Minibinder design against clathrin heavy chain

The target was clathrin heavy chain from Bilateria, possibly a single domain of it.

Target sequence: SGNWEDLVKFLQTARKKARESYVETELIFALAKTNCLAELEEFIHGPNDAHIQQVDDRCYDEKMYEAKLLYNNVSTFGRLASTLVHLGEYQAAVDGARKANSTRTWKEVCFVCVDGKEFRPAQMCSLHIVVHADELEELINYYQDRGYFEELITMLEAALGLERAHMGMFTELAILYSKFKPQKMREHLE

Starting binder sequence: MRRRRLRLRDLSDEIIEEVRESFYPADSPEEAKEAAERLIDRHPDDDDREAIFILLILVIILLAFA

Here is the predicted structure of the unmutated complex.
């Protein structure tokens, strides 16, 4: 009914106030019911806290079944990527993360790669995370807390080439140059 | 020795966080400049003022080269 469209608006507003698993799970199905499939796909692939078990338990009609299948594909490849990265199969894990194409999966593979000093795969994952400004702080802290300052700078330099570069990327790189690369900073200021 | 003019490593985490809060929401170099000017006006320490200005200039340069 028309109530589904009102529910989408309500849930999107509620999501801005607080990221609750039940709110995000309900949004998946409200978007499916309103035939906003492109928006649903973006939501599922972006940062969200939707609860997988609640998605799995809920299949009332063909639209909800299609939404469940889309979410399950993301979850299935995400679990595969997680397994592979913990087994040390770093490139295969990145390939799995690409198929899942969800921020949760990119972060898990990225952080395990950083822990293992596998900085090329970590950078590949990081570039899919940095486009979300609200995820940038956690990603930067993960590198910094472990002392990987050069690797962080290299990753952010690569991020400047992305078509969706945002002010946070430039700000953080400027801060890092000022702390750790004074010669490179002087070159730019001259 | 050559780094004394650019010794931002001693800058407090609070100043850095204020720079982040001021610069992240900016949609353009002009908005970032305005945010930096407001931040500079609030800080009496000349070293903090210079650090904020240098960070702004670096951001603008990186935007130009990106």
């Amino acid at each position: 009914s028309g109530n589904w469209e009102d529910l989408v608006k309500f849930l999107q507003t509620a999501r801005k106030k607080a990221r609750e698993s039940y709110v995000e799970t309900e949004l998946i199905f409200a978007l499916a019911k309103t035939n906003c499939l492109a928006e649903l796909e973006e939501f599922i692939h972006g940062p969200n806290d939707a609860h997988i078990q609640q998605v799995d338990d809920r299949c009332y009609d063909e639209k909800m079944y299609e939404a469940k299948l889309l979410y399950n594909n993301v979850s299935t490849f995400g679990r595969l990527a997680s397994t592979l990265v913990h087994l040390g199969e770093y490139q295969a894990a990145v390939d799995g993360a690409r198929k899942a194409n969800s921020t949760r999966t990119w972060k898990e593979v990225c952080f395990v790669c950083v822990d293992g000093k596998e900085f090329r795969p970590a950078q590949m994952c990081s570039l899919h995370i940095v486009v979300h400004a609200d995820e940038l702080e956690e990603l930067i802290n993960y590198y910094q807390d472990r002392g990987y300052f050069e690797e962080l700078i290299t990753m952010l330099e690569a991020a400047l080439g992305l078509e969706r570069a945002h002010m946070g990327m430039f700000t953080e790189l400027a801060i890092l140059y000022s702390k750790f690369k004074p010669q490179k900073m002087r070159e730019h200021l001259e | 020795m050559r780094r004394r003019r650019l010794r931002l490593r001693d800058l407090s985490d609070e100043i850095i966080e204020e720079v982040r809060e001021s610069f992240y929401p900016a949609d353009s170099p002009e908005e970032a400049k305005e945010a930096a000017e407001r931040l500079i006006d609030r800080h009496p320490d000349d070293d903090d003022r210079e650090a904020i200005f240098i960070l702004l200039i670096l951001v603008i340069i990186l935007l130009a080269f990106a």

All structures and binding effects described here were predicted by computation rather than measured.

Trial 1 changed the binder's first helix with Arg20Tyr and Phe23Trp, and the result was expected to be a much weaker binder. Arg20 had formed a salt bridge with target Glu172, while Phe23 had rested against target Thr171. The variant could not be placed reliably on the target. Losing the charge pair or adding bulky rings may have been responsible, and the starting sequence remained the working design.

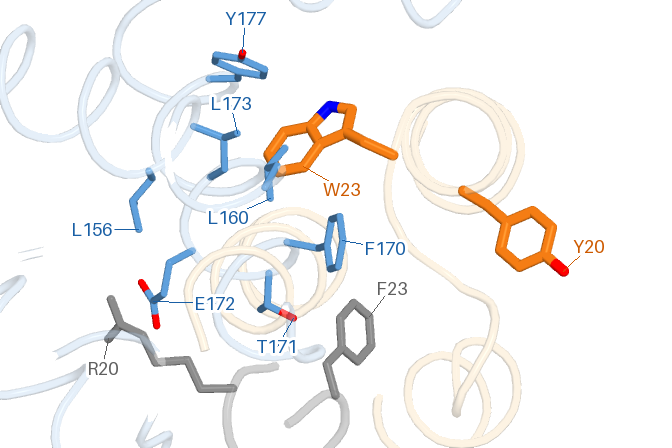
Arg20Tyr and Phe23Trp laid onto the earlier pose near target Phe170, Thr171 and Glu172, with old side chains gray, new ones orange and target residues blue. The close-ups each come from a single predicted structure, whose polar contacts are dashed; a bond that most other predictions lack is treated as absent in the text.

Trial 2, Leu6Arg, left the expected binding strength about the same. Leu6, in the binder's opening loop, had lain against target Met185 and Arg186, whereas arginine found no lasting partner. Those loop contacts apparently contributed little. The change was not kept.

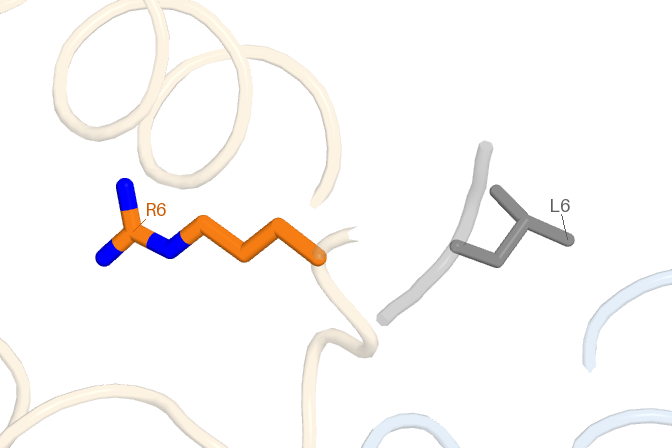
Leu6Arg, with no target residue close enough to be drawn.

Trial 3 paired Leu6Gln with Ala26Gly and gave what was expected to be a far weaker binder. Leu6 had touched target Met185 and Arg186, and Ala26, in the loop after the first helix, had touched target Met167. No dependable binding arrangement emerged, and both changes were dropped. Since position 6 had tolerated arginine, a loop loosened by glycine was the likelier cause, although Ala26Gly was not tested alone.

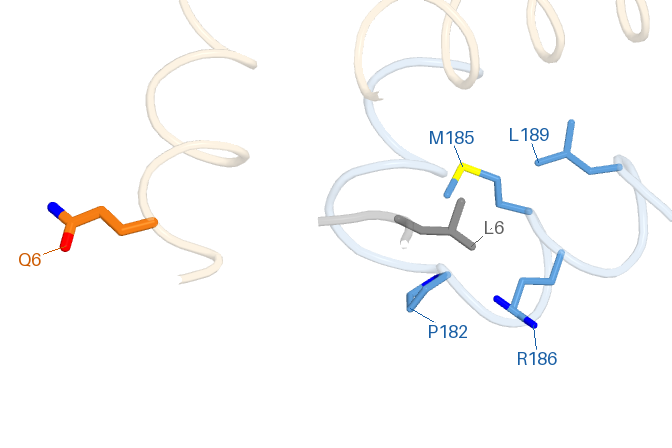
Leu6Gln laid onto the earlier pose beside target Met185, Arg186 and Leu189.

With Arg3Glu in trial 4, the design was expected to be neither a stronger nor a weaker binder. Neither residue engaged the target from this spot in the opening loop, which probably explained why reversing the charge mattered so little. Binder Leu6 lost touch with target Arg186, and the working design stayed as it was.

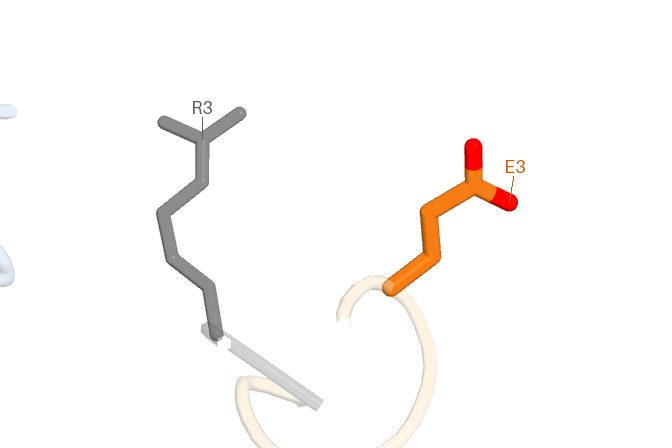
Arg3Glu, with no target residue within drawing range.

Trial 5 combined Phe23Thr and Ile61Asn, for an essentially unchanged binding prediction. Thr23 replaced the ring's contact with target Thr171 by a hydrogen bond. In the third helix, Ile61 had leaned on target His188 and Leu189, and Asn61 instead hydrogen-bonded to the His188 backbone. Other contacts shifted, with binder Leu62 leaving target Phe170 and reaching His188. Gains and losses may have cancelled, and neither change was retained.

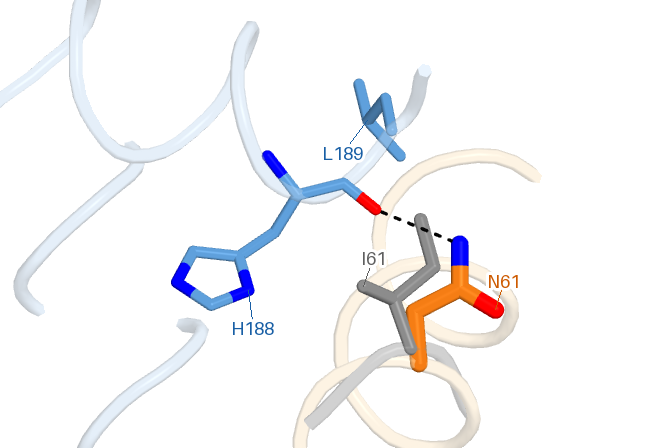
Ile61Asn beside target His188 and Leu189.

Trial 6 made the single change Ile61Ser, and this variant was expected to be a much stronger binder. Serine gave up the isoleucine's contact with target Leu189 but stayed against target His188 and formed a hydrogen bond with it. Binder Arg20 also reached target Ile175, and binder Leu62 reached His188, though both shifts had appeared in trial 5 without a net gain. A compact hydroxyl side chain probably suited the polar histidine better than a branched hydrocarbon did. This became the working design.

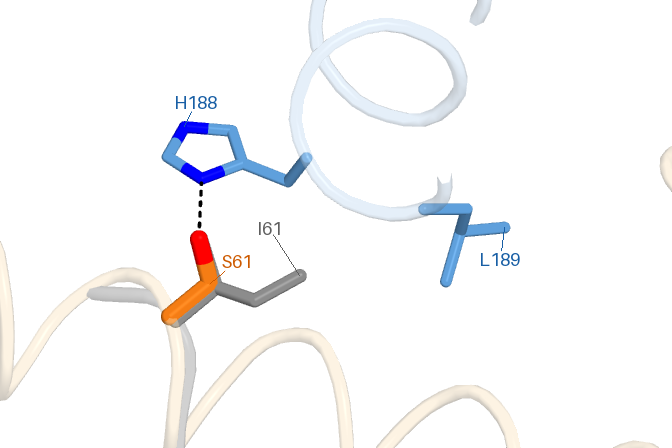
Ile61Ser beside target His188 and Leu189.

In trial 7, Arg20His and Leu55Phe together were expected to make a far weaker binder. Arg20 had supplied the salt bridge to target Glu172, and Leu55, in the third helix, had fitted against target Ala174 and Ile175. The model could not settle on a placement for the variant. Histidine is shorter than arginine and mostly uncharged, and phenylalanine may have crowded the target surface, so either could have done the damage. Both were discarded.

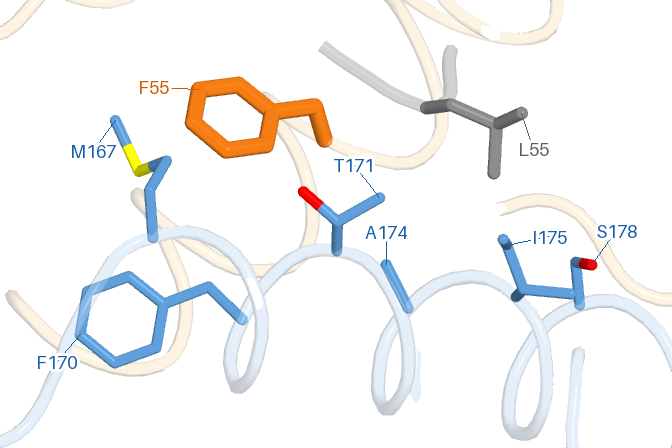
Leu55Phe near target Ala174, Ile175 and Ser178.

Trial 8 introduced Ile57Gln and Leu63Phe in the third helix, yielding a design expected to be a stronger binder. Ile57 had sat against target Leu189, which Gln57 only grazed. Leu63 had touched target Met167 and Phe170, and Phe63 kept only the latter. Binder Ser61 added a hydrogen bond to the backbone of target His188, while binder Ala26 left Met167. Aromatic contact with Phe170 or better seating of Ser61 could have helped, but neither change could be credited alone. Both joined Ser61 in the working design.

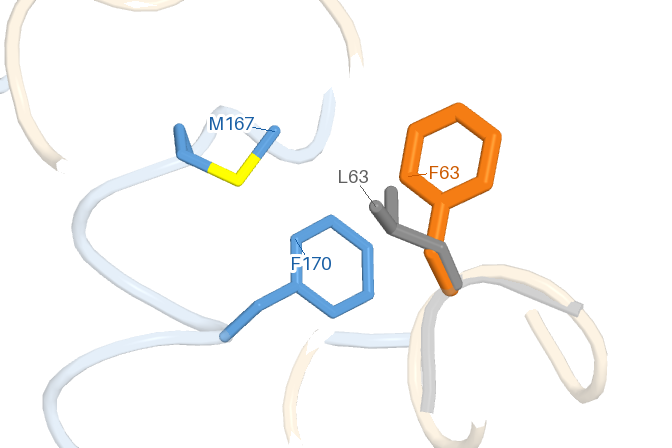
Leu63Phe beside target Met167 and Phe170.

Trial 9, with Arg5Glu and Val19Ile, was expected to bind about as well as the working design. Position 5 in the opening loop held no lasting contact, and position 19 in the first helix only brushed target Thr171 with either side chain. Binder Leu58 gained target Tyr177 as binder Leu55 lost target Ile175, perhaps an even trade. The pair was not kept.

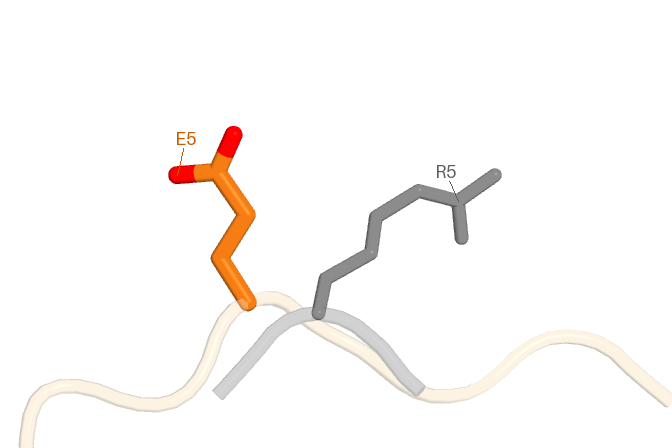
Arg5Glu, with no target residue near enough to be shown.

Trial 10 tested Arg20Phe with Leu62Ile, and a much weaker binder was expected. Leu62, in the third helix, had nestled among target Leu160, Phe170, Leu173, Ala174 and His188, where isoleucine's branch near the backbone might have fitted poorly. Phenylalanine also could not replace the salt bridge to target Glu172. As with the earlier Arg20 replacements, no reliable complex was predicted, which pointed to the arginine, though each had come with a second change. The variant was set aside.

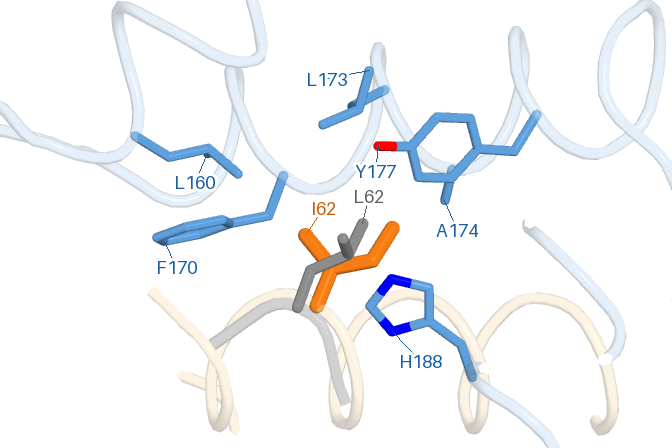
Leu62Ile among target Leu160, Phe170, Leu173, Ala174, Tyr177 and His188.

Leu8Met and Val59Ile, in trial 11, produced a design expected to be a weaker binder. In the opening loop, Met8 kept the leucine's contact with target Ser178 and added Met185. In the third helix, Val59 had touched target Phe170, and Ile59 also reached Thr171 and Ala174. Binder Leu58 and Leu62 both gained target Tyr177. These extra contacts did not explain the decline, and neither change was carried forward.

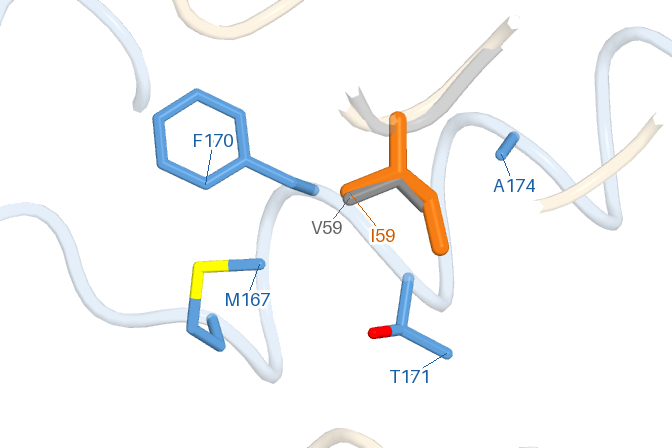
Val59Ile near target Phe170, Thr171 and Ala174.

Trial 12 was Arg2Lys, with no real difference in expected binding. The change preserved a positive charge at a loop position that made no stable contact with the target before or after. Arg2 stayed.

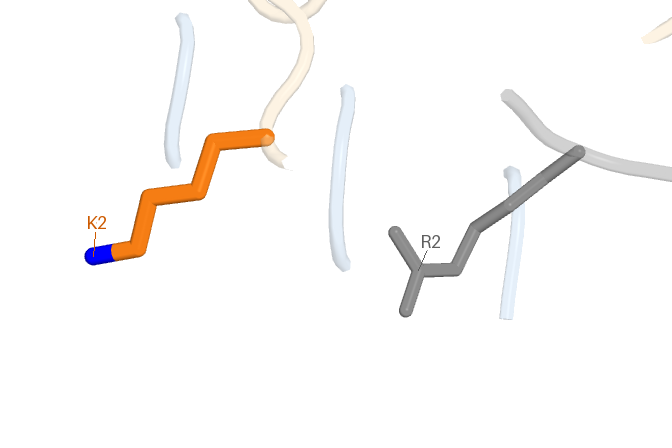
Arg2Lys, with no target residue close enough to appear.

Trial 13 tried Val59Ile alone, and it was expected to be a much weaker binder. This time the isoleucine touched target Thr171 and Ala174 but lost the valine's contact with Phe170. The extra methylene may have been hard to accommodate between the helices. Ile59 had kept Phe170 in trial 11, however, so losing that contact could not explain both declines. Val59 was retained.

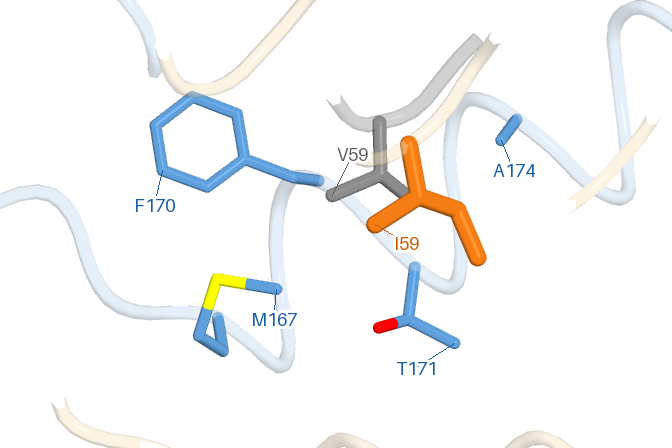
Val59Ile beside target Met167, Phe170, Thr171 and Ala174.

When trial 14 combined Ala32Gln with Val59Ile, the design was expected to be a binder of about equal strength to the working design. Ala32, in the second helix, had scarcely reached target Met167, whereas the longer glutamine lay against it, as did binder Phe63. Ile59 touched target Phe170, Thr171 and Ala174. Binder Phe23 lost target Thr171, and binder Ser61 lost part of its hold on target His188. Gln32 appeared to offset the cost of Ile59, perhaps through Met167, but the pair was not adopted.

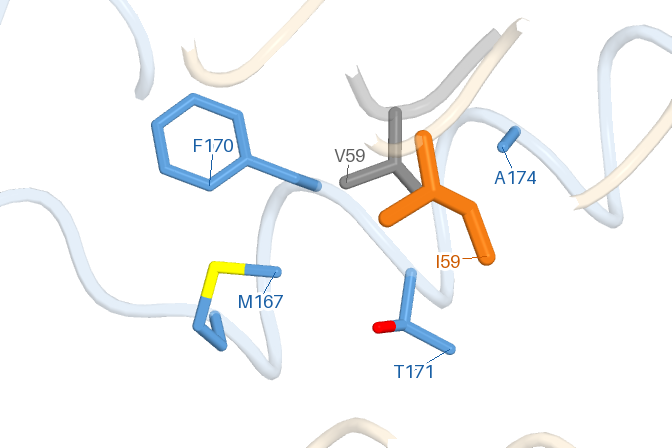
Val59Ile with target Met167, Phe170, Thr171 and Ala174 around it.

Trial 15 took Arg5Glu by itself, and the expected binding held level. Neither side chain engaged the target, which again suggested that charge mattered little this early in the chain. The working design was unchanged.

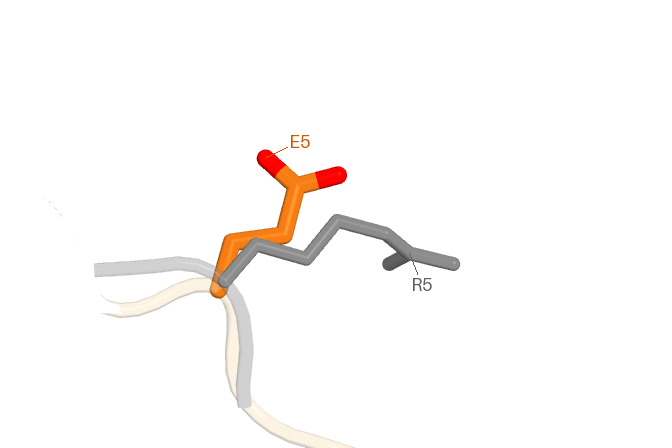
Arg5Glu, with no target residue in drawing range.

Ile16Leu, in trial 16, was likewise expected to make the binder no stronger or weaker. Both residues rested on target Ile175 from the first helix, and binder Phe63 picked up target Met167. The site seemed to accept either hydrophobic shape, and Ile16 remained.

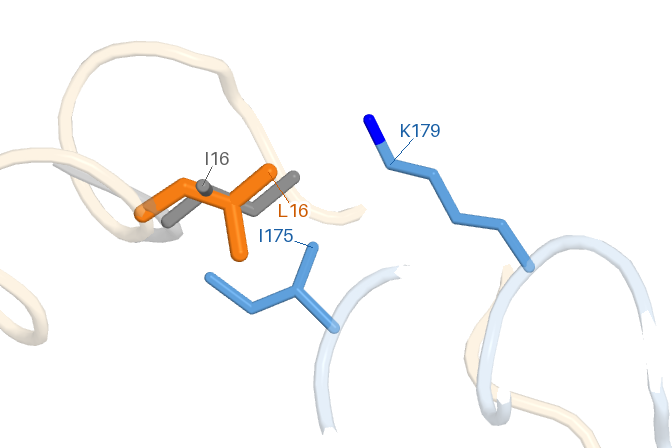
Ile16Leu beside target Ile175 and Lys179.

Trial 17 altered the opening loop with Arg7Phe and Leu8Val, leaving a binder of similar expected strength. Position 7 stayed out of lasting contact, while Val8 kept target Ser178 and added Met185. As with Met8, reaching Met185 came with no overall gain, and the changes were left out.

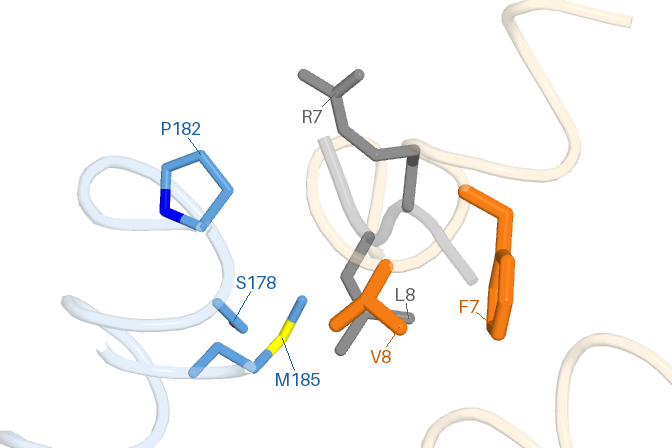
Leu8Val and Arg7Phe near target Ser178, Pro182 and Met185.

For trial 18, Arg2Ala and Phe23Leu, the binding prediction was about the same. Position 2 remained uninvolved, and Leu23 touched target Thr171 as the phenylalanine had, suggesting that a ring was unnecessary there. Binder Leu62 exchanged target Phe170 for Tyr177, and binder Phe63 gained target Met167. Neither change was kept.

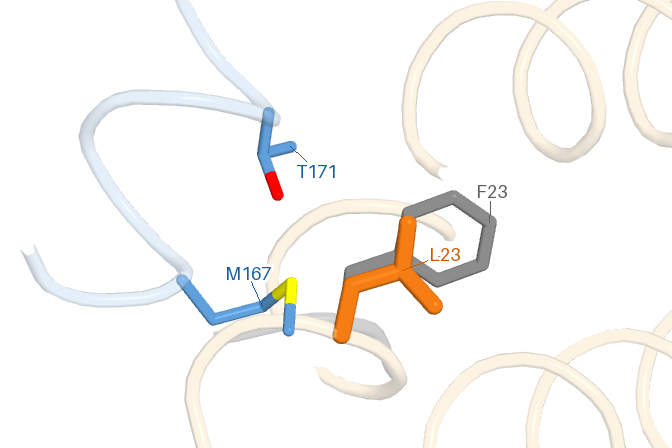
Phe23Leu beside target Met167 and Thr171.

The best design overall came from trial 8 and carried Ile57Gln, Ile61Ser and Leu63Phe. It was expected to be a much stronger binder than the start, and its interface was predicted with confidence.

Final binder sequence: MRRRRLRLRDLSDEIIEEVRESFYPADSPEEAKEAAERLIDRHPDDDDREAIFILLQLVISLFAFA

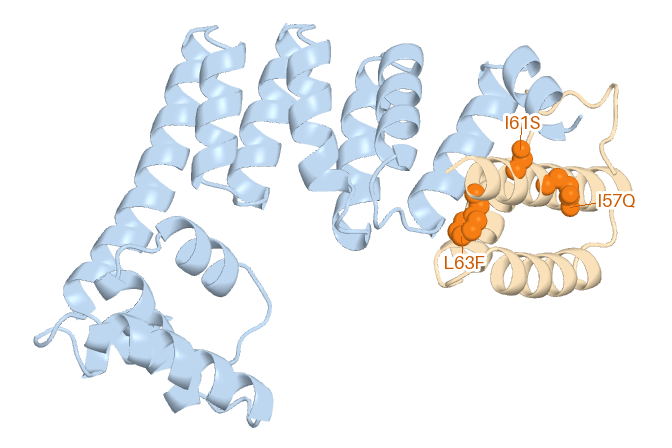
The final complex, with the target pale blue, the binder pale orange and side chains that differ from the start as orange spheres.

The predictions favored a binder whose third helix laid hydrophobic side chains along the target's helices. Binder Leu55 and Leu58 covered the stretch around target Ala174, Ile175, Met185 and Leu189, Leu62 reached in toward target Leu160 and Leu173, and Val59, Phe63 and Ala66 gathered around target Phe170. At position 61 they favored a small polar residue, with serine hydrogen-bonding to target His188 and binder Phe65 alongside. In the first helix, they favored keeping Arg20 to pair with target Glu172, supported by a hydrogen bond from binder Tyr24 and a hydrophobic residue at position 16.

The predictions argued against enlarging Val59 to isoleucine on its own and, less certainly because the changes came in pairs, against ring side chains at position 20, glycine at 26, phenylalanine at 55 and isoleucine at 62. Position 23 accepted smaller residues, and charge changes in the opening loop made little difference to predicted binding.